Editing a minibinder against a Lactiplantibacillus sugar phosphate isomerase/epimerase family protein

Our target is a Lactiplantibacillus protein of the sugar phosphate isomerase/epimerase family, or possibly one domain of it.

Target sequence: MKIGINTAIYESQVQAGATQLECLKTLVTRFDVSAVEVRGEFFKPETRSAELLATTPIQVTIENQPNANGDLATFESDVAWVKSQKLSLGYTFDSGNWYWIDQQPEPAFAALKSAITVFHLKDIKDQTTVMLGQGATDWHSLLGQLSPEIPVFLEYNIAAADLSGQIDLVKQALS

The site combines helices, strands and loops, and we approach it with a 73-residue minibinder.

Starting design: QTNEEFKQDIIDYIKMKIKKGNKKEQKRLKKLLKRLKKMKNPSAIELFFILLNVFKVLGLFKALDALDDIFFQ

The predicted pose of the binder on its target:
């Protein structure tokens, strides 16, 4: 079971001068997480390559984005095309992005399930990211169908006081 | 698959995405296509990096800038 957190949750701290490395240390020492996904835009120009190399090996992925190119039929075609080229490139499923293009994560998951290498978990209500359980996504069912080797990253704004509770919800759904 | 076959497959992929793209995407993809066509005997790594830039234009990657520094220094 791999539950991770994307360092996007620390955006305000990084904008205030904290480094991504400092945020990572806080995350792994205070919370029971087995993986961390890093953001390229949080690397400083002078240390960008060094920080990238100092983290765990980073798999590059394509991800269904909340735009026309992230449409299910289009993204499915791109995944198939990448596979035909035998590339070492992963596929990130973001459960929340579908709502911005009038699609639903559940049928999209059914179509893409076998290709997923990374899962980004969000819950959405009225095109607003909300805490898990407060939105329209059947994320408990999606996580129950996910292969156990696939890392699940929480990628939304989570107040420090809520983080343990959100992680525990995901752990219960993956158990 | 040879590097020239891979190059041609990427060319065909870019052309398809140009047909479906908005004006901003079309302009950026045409620049990448021109750059790709000028590459003589490109390595697989060079071709892969062109493809990652195509995905960046399509809005499929947010971390591609960090990867650029690694491969094209």
């Amino acid at each position: 079971m791999k539950i991770g957190i994307n360092t996007a949750i620390y955006e305000s701290q990084v904008q205030a001068g904290a480094t991504q490395l400092e945020c990572l240390k806080t995350l792994v020492t205070r919370f029971d997480v087995s993986a961390v996904e890093v953001r390229g835009e949080f690397f400083k120009p002078e240390t960008r390559s060094a920080e990238l190399l100092a983290t765990t090996p980073i798999q590059v992925t394509i991800e269904n984005q909340p735009n026309a190119n992230g449409d299910l039929a289009t993204f499915e075609s791109d995944v198939a095309w990448v596979k035909s080229q035998k590339l070492s490139l992963g596929y990130t499923f973001d459960s929340g992005n579908w709502y911005w293009i009038d699609q639903q994560p559940e049928p999209a998951f059914a179509a893409l399930k076998s290709a997923i290498t990374v899962f980004h978990l969000k819950d959405i209500k009225d095109q607003t990211t909300v805490m898990l359980g407060q939105g329209a996504t059947d994320w408990h069912s999606l996580l129950g169908q996910l292969s156990p080797e696939i890392p699940v990253f929480l990628e939304y704004n989570i107040a420090a006081a809520d983080l343990s509770g959100q992680i525990d919800l995901v752990k219960q759904a993956l158990s | 698959q040879t590097n020239e076959e891979f190059k041609q497959d990427i060319i065909d992929y870019i052309k398809m995405k140009i047909k479906k793209g908005n004006k901003k995407e079309q302009k950026r993809l045409k620049k990448l296509l021109k750059r790709l066509k000028k590459m003589k005997n490109p390595s697989a790594i060079e071709l892969f990096f062109i493809l990652l830039n195509v995905f960046k234009v399509l809005g499929l990657f947010k971390a591609l800038d960090a990867l650029d520094d690694i491969f094209f220094q």

At the outset, the binder's first helix lies against target D78, W81 and Q85. Its third helix and the following loop cover a hydrophobic patch that includes target V60, I62, V82 and L89, and reach target N69. Every structure and outcome here comes from prediction, not from experiment. Each candidate is made from the best design so far, the baseline, and compared with it. Edits always refer to binder residues.

Candidate 1. K17G, in the first helix, is predicted to be strongly deleterious. Binder K17 forms a salt bridge with target D78, whereas the glycine variant cannot be placed on the target with confidence. Glycine removes the charge and also tends to destabilize helices, so either effect could be responsible. We keep the lysine.

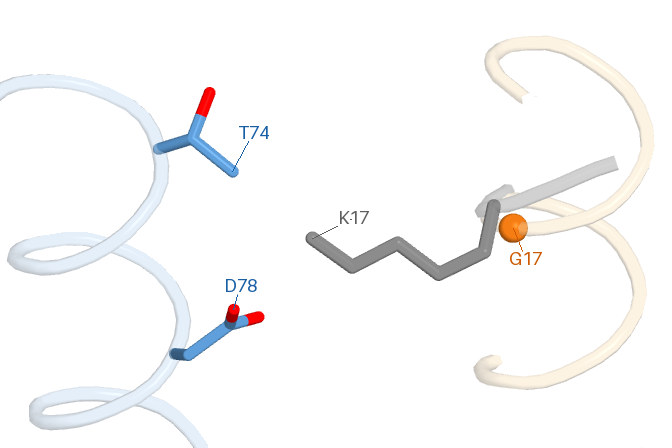
K17G beside target T74 and D78, with the old side chain in gray, the new one in orange and target residues in blue. Dashes in these pictures mark polar contacts in a single prediction; a bond that most other predictions lack is treated as absent in the text.

Candidate 2. K62G, in the loop after the third helix, is superior by the score. The lysine only grazes target R39 and Q65, and glycine still brushes Q65. The binder shifts, bringing its F49 against target A50 and L53. Removing a positive charge near an arginine may help, as may a more flexible loop. K62G enters the baseline.

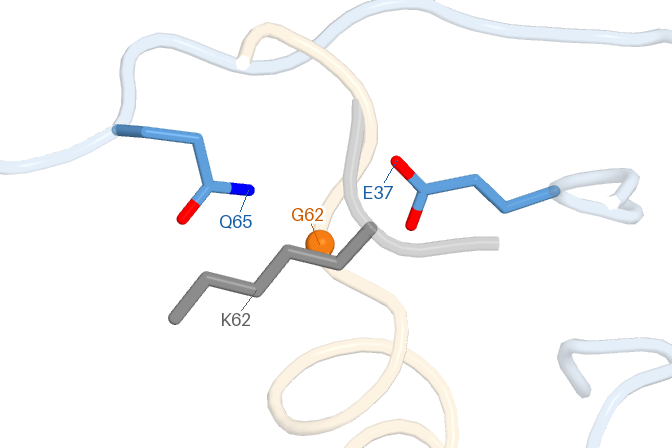
K62G with target E37 and Q65, the old binder superimposed on the new pose.

Candidate 3. For L58V, in the third helix, the prediction is deleterious. Leucine both packs against target N69 and makes a backbone hydrogen bond to it; valine keeps only the bond. As the pose shifts, binder G59 loses its bond to target N67, and binder L60 trades target N69 for D78. The shorter, beta-branched side chain seems a poorer fit, and leucine stays.

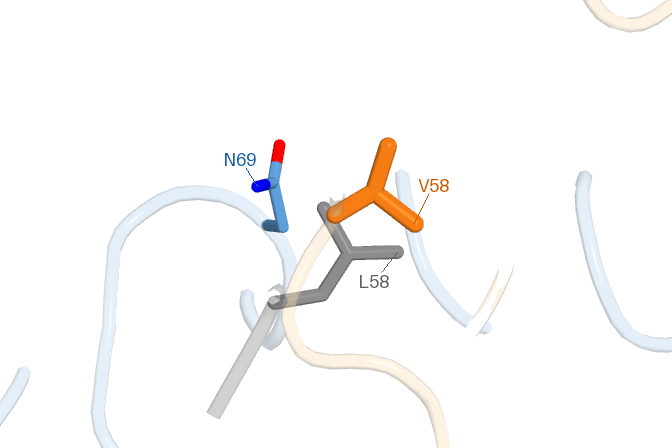
L58V next to target N69.

Candidate 4. The loop edit F61M is predicted to be beneficial. Phenylalanine packs on target V60 and I62, while methionine gives up that packing and bonds through its backbone to target Q65. The binder moves, and its G62 now pairs backbone to backbone with target T61. A flexible side chain may let the loop settle against the target's strand. We carry F61M forward.

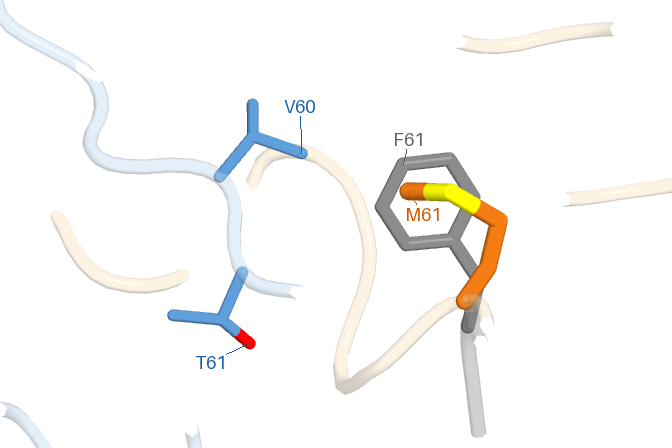
F61M with target V60 and T61, the old binder overlaid on the new pose.

Candidate 5. F49L+L58I+L67I is inferior by the score. Position 49, in the third helix, now has no stable contact with either side chain, and loop position 67 merely swaps a glancing touch on target V60 for one on P57. I58 loses the packing on target N69, and binder F48 leaves target L87. The echo of L58V makes position 58 a suspect, though these edits are not separated here. None is kept.

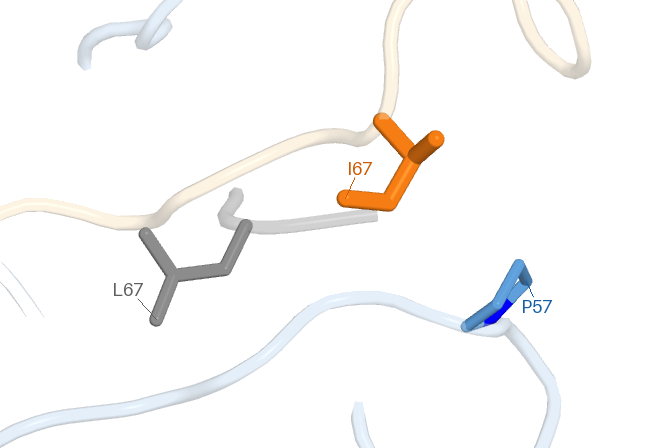
L67I near target P57, with the old binder laid over the new pose.

Candidate 6. L67I alone is predicted to be neutral. Leucine's faint contact with target V60 disappears, and isoleucine finds no lasting partner. This suggests that the previous setback involves the other edits. The baseline is unchanged.

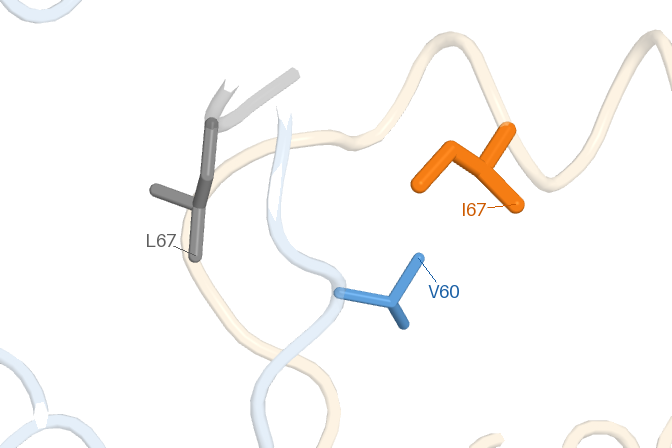
L67I near target V60, the old binder superimposed on the new pose.

Candidate 7. With F49D+D65L+A66V, we get a design that is superior by the score. Position 49 still has no steady partner. Binder D65 only skims target G40, but L65 pairs its backbone with target Q59 and packs on Q59 and F153. V66, where alanine had no regular contact, pairs with target V36 and packs on V38. Binder L64 also pairs with target V38, and binder F71 reaches target V28.

This short binder strand is thus bonded to target strands on both sides. Hydrophobic side chains, especially the strand-favoring valine, plausibly suit that setting, but we cannot credit any single edit. All three join the baseline.

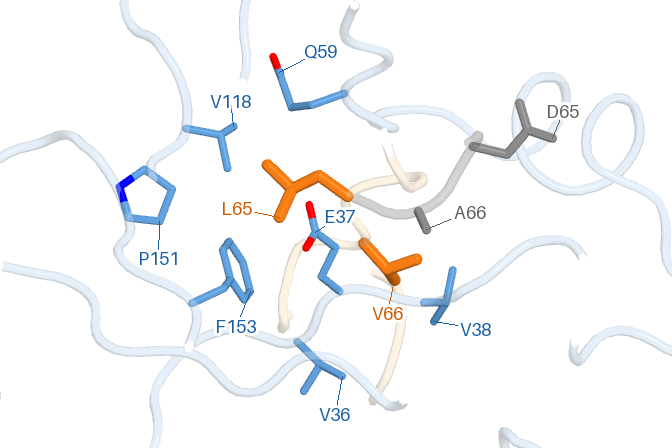
D65L+A66V among target V36, E37, V38, Q59, V118, P151 and F153, with the old binder overlaid on the new pose.

Candidate 8. I10L+F55W+A63L is predicted to be deleterious. Position 10, in the first helix, still grazes target W81, and position 55, in the third, still packs on target I62, V82 and L89. In the loop, A63 rests on target E37, whereas L63 pairs with target V38 and packs on F43 and I58. The shifted pose adds contacts elsewhere, but binder G59, L60 and M61 lose target N67, F75 and Q65, respectively. Extra bulk may be displacing the loop, and we drop these edits.

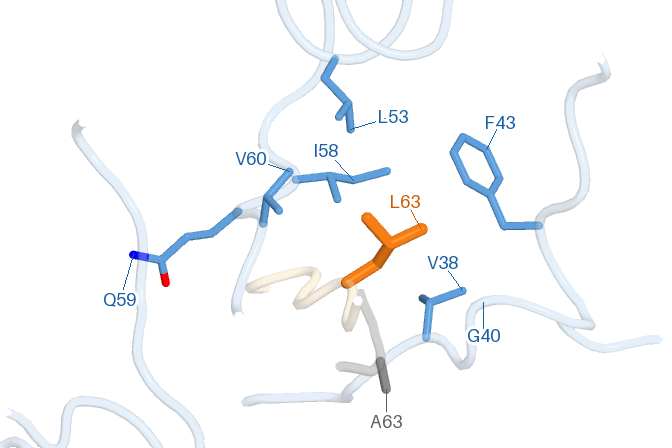
A63L with target V38, G40, F43, L53, I58, Q59 and V60.

Candidate 9. A63G comes out level with the baseline by the score. Alanine's packing on target E37 gives way to a backbone hydrogen bond to target T61, while binder F71 slips off target V28. The gains and losses may cancel. Alanine remains.

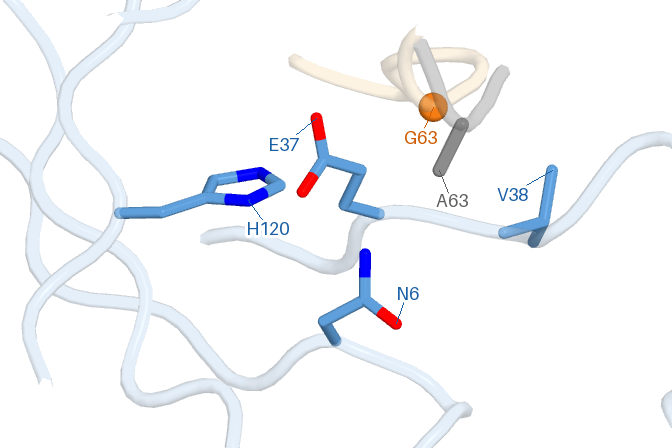
A63G with target N6, E37, V38 and H120.

Candidate 10. I10D is far inferior by the score. Both side chains make only marginal contact with target W81. Binder D9 loses its hydrogen bond to target Q85, and binder L51 gains packing on target L87, but these small changes hardly explain so large a drop. Perhaps isoleucine supports the binder's own hydrophobic core, where a charge would be costly. We retain I10.

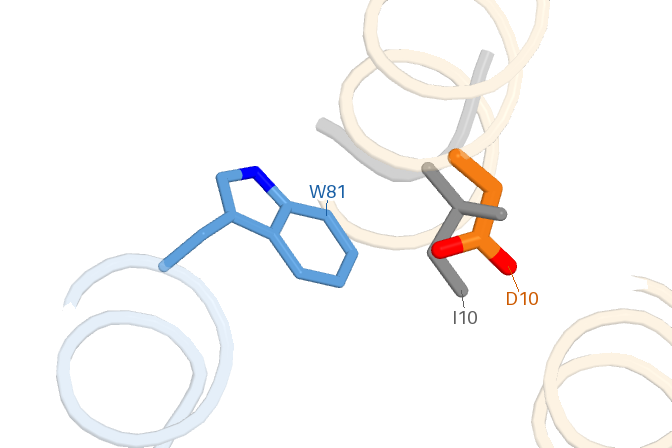
I10D beside target W81.

Candidate 11. L60F+L64M+F71L is predicted to be highly deleterious. In the loop, F60 keeps leucine's backbone pairing with target E63 and its packing on N69 and F75, adding I62 and D78. In the strand, M64 still packs on target V60 but loses the pairing with V38. In the fourth helix, L71 keeps target L24 but not V28. Binder F55, G59 and M61 also lose target L89, N67 and Q65, respectively. The ring's added contacts apparently cannot offset these losses, although blame cannot be assigned to one edit. The baseline stands.

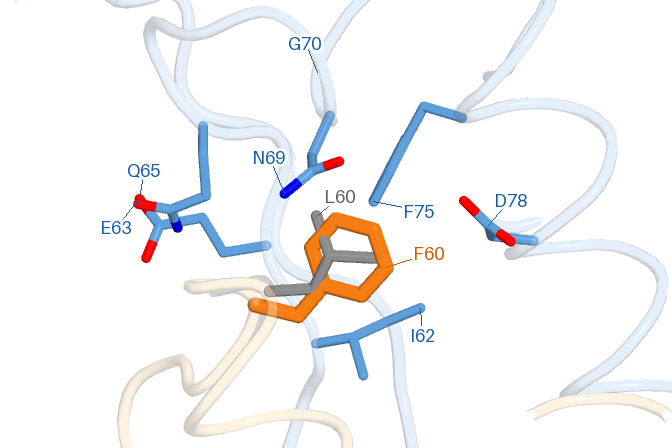
L60F among target I62, E63, Q65, N69, G70, F75 and D78.

Candidate 12. K17Q+G62F+L65N ranks as greatly inferior by the score. In the baseline, these positions supply the salt bridge to target D78, backbone pairing with target T61 and Q59, and packing on target Q59 and F153. The variant yields no reliable pose, so we cannot read its contacts. Lost charge, a crowded loop and a more polar strand are all possible causes. We discard it.

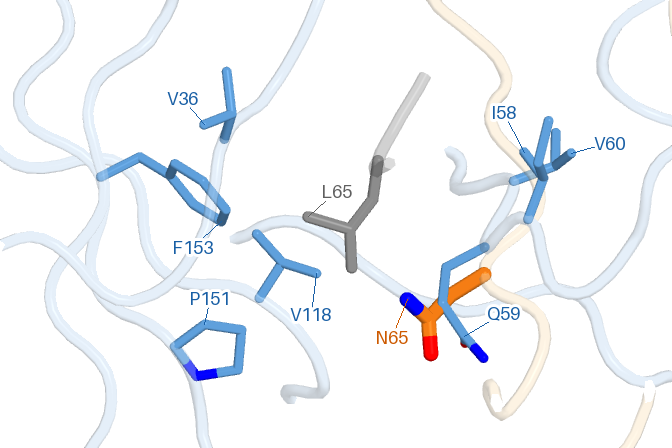
L65N with target V36, I58, Q59, V60, V118, P151 and F153, the variant laid onto the earlier design's pose.

Candidate 13. For I10V, the predicted effect is neutral. Valine brushes target W81 just as isoleucine does, although binder V66 loses its packing on target V38. Set beside I10D, this suggests that hydrophobic character matters more here than exact size. Isoleucine stays.

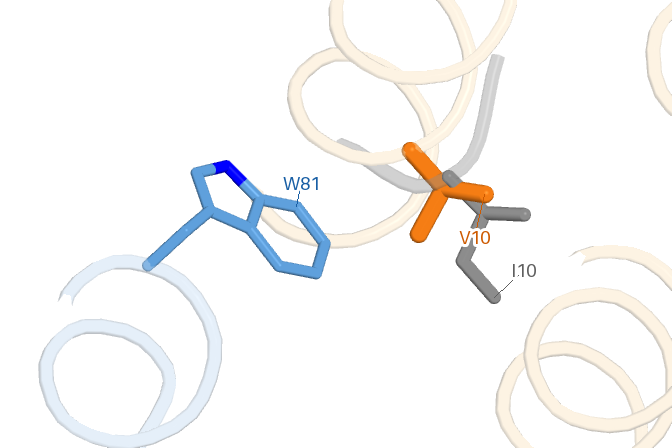
I10V beside target W81.

Candidate 14. E25Q+L58I+G62K is predicted to be deleterious. In the second helix, Q25 loses glutamate's hydrogen bond to target N69. I58 loses both the bond and the packing there, barely reaching target Q65. K62 keeps the pairing with target T61 and adds salt bridges to target E63 and E155, but sits near the like-charged R39. The pose shifts and some new hydrogen bonds form, while binder F55 leaves target V82 and binder L60 leaves N69. Losing the hold around N69 may outweigh the gains, and nothing is carried forward.

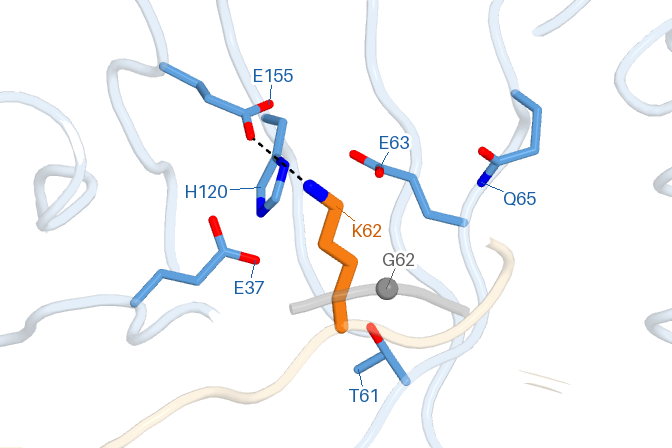
G62K with target E37, T61, E63, Q65, H120 and E155.

Candidate 15. Y13N, in the first helix, is inferior by the score. Tyrosine hydrogen-bonds to target D78 and packs on D78 and W81; asparagine keeps only the W81 contact. Binder F55 picks up target D78, but binder D9 loses its bond to target Q85. Asparagine is probably too short to do both of tyrosine's jobs, so we keep Y13.

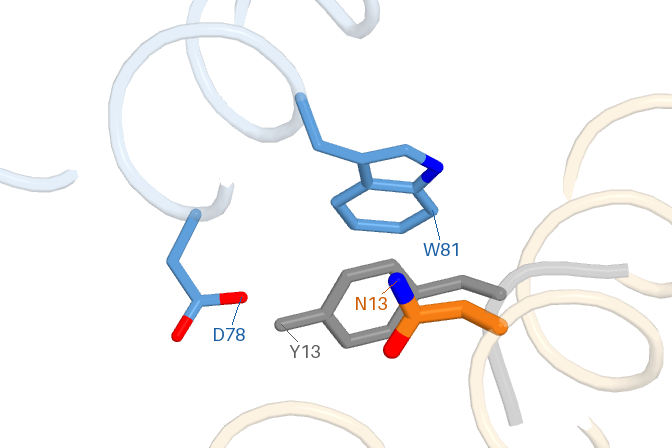
Y13N with target D78 and W81.

The best design overall is candidate 7, carrying F49D+F61M+K62G+D65L+A66V. It is far superior to the start by the score, and its interface is predicted with confidence.

Final design: QTNEEFKQDIIDYIKMKIKKGNKKEQKRLKKLLKRLKKMKNPSAIELFDILLNVFKVLGLMGALLVLDDIFFQ

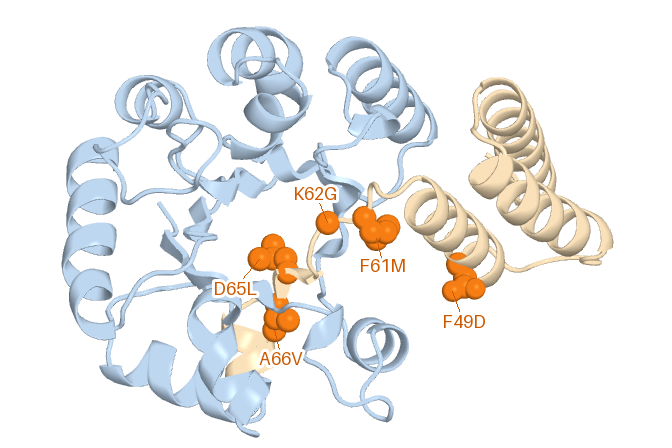
The whole final complex, with the target in pale blue, the binder in pale orange and side chains that differ from the start as orange spheres.

So what does this target want? On the helical side, the predictions favor a positive charge at binder position 17 and tyrosine at 13, both meeting target D78, with a hydrophobic residue at 10. They favor leucine at 58 against target N69. Binder E25, F55 and L60 also sit in this part of the modelled interface, though none is tested alone.

Further along, the predictions favor methionine at 61, glycine at 62 and a small residue at 63. These lead into a hydrophobic strand at 64 to 66 whose backbone pairs with target V36, V38 and Q59, followed by F71 on target L24 and V28. They argue against glycine at 17, aspartate at 10, asparagine at 13 and beta-branching at 58, and against buying new side-chain contacts at the expense of the loop's backbone hydrogen bonds.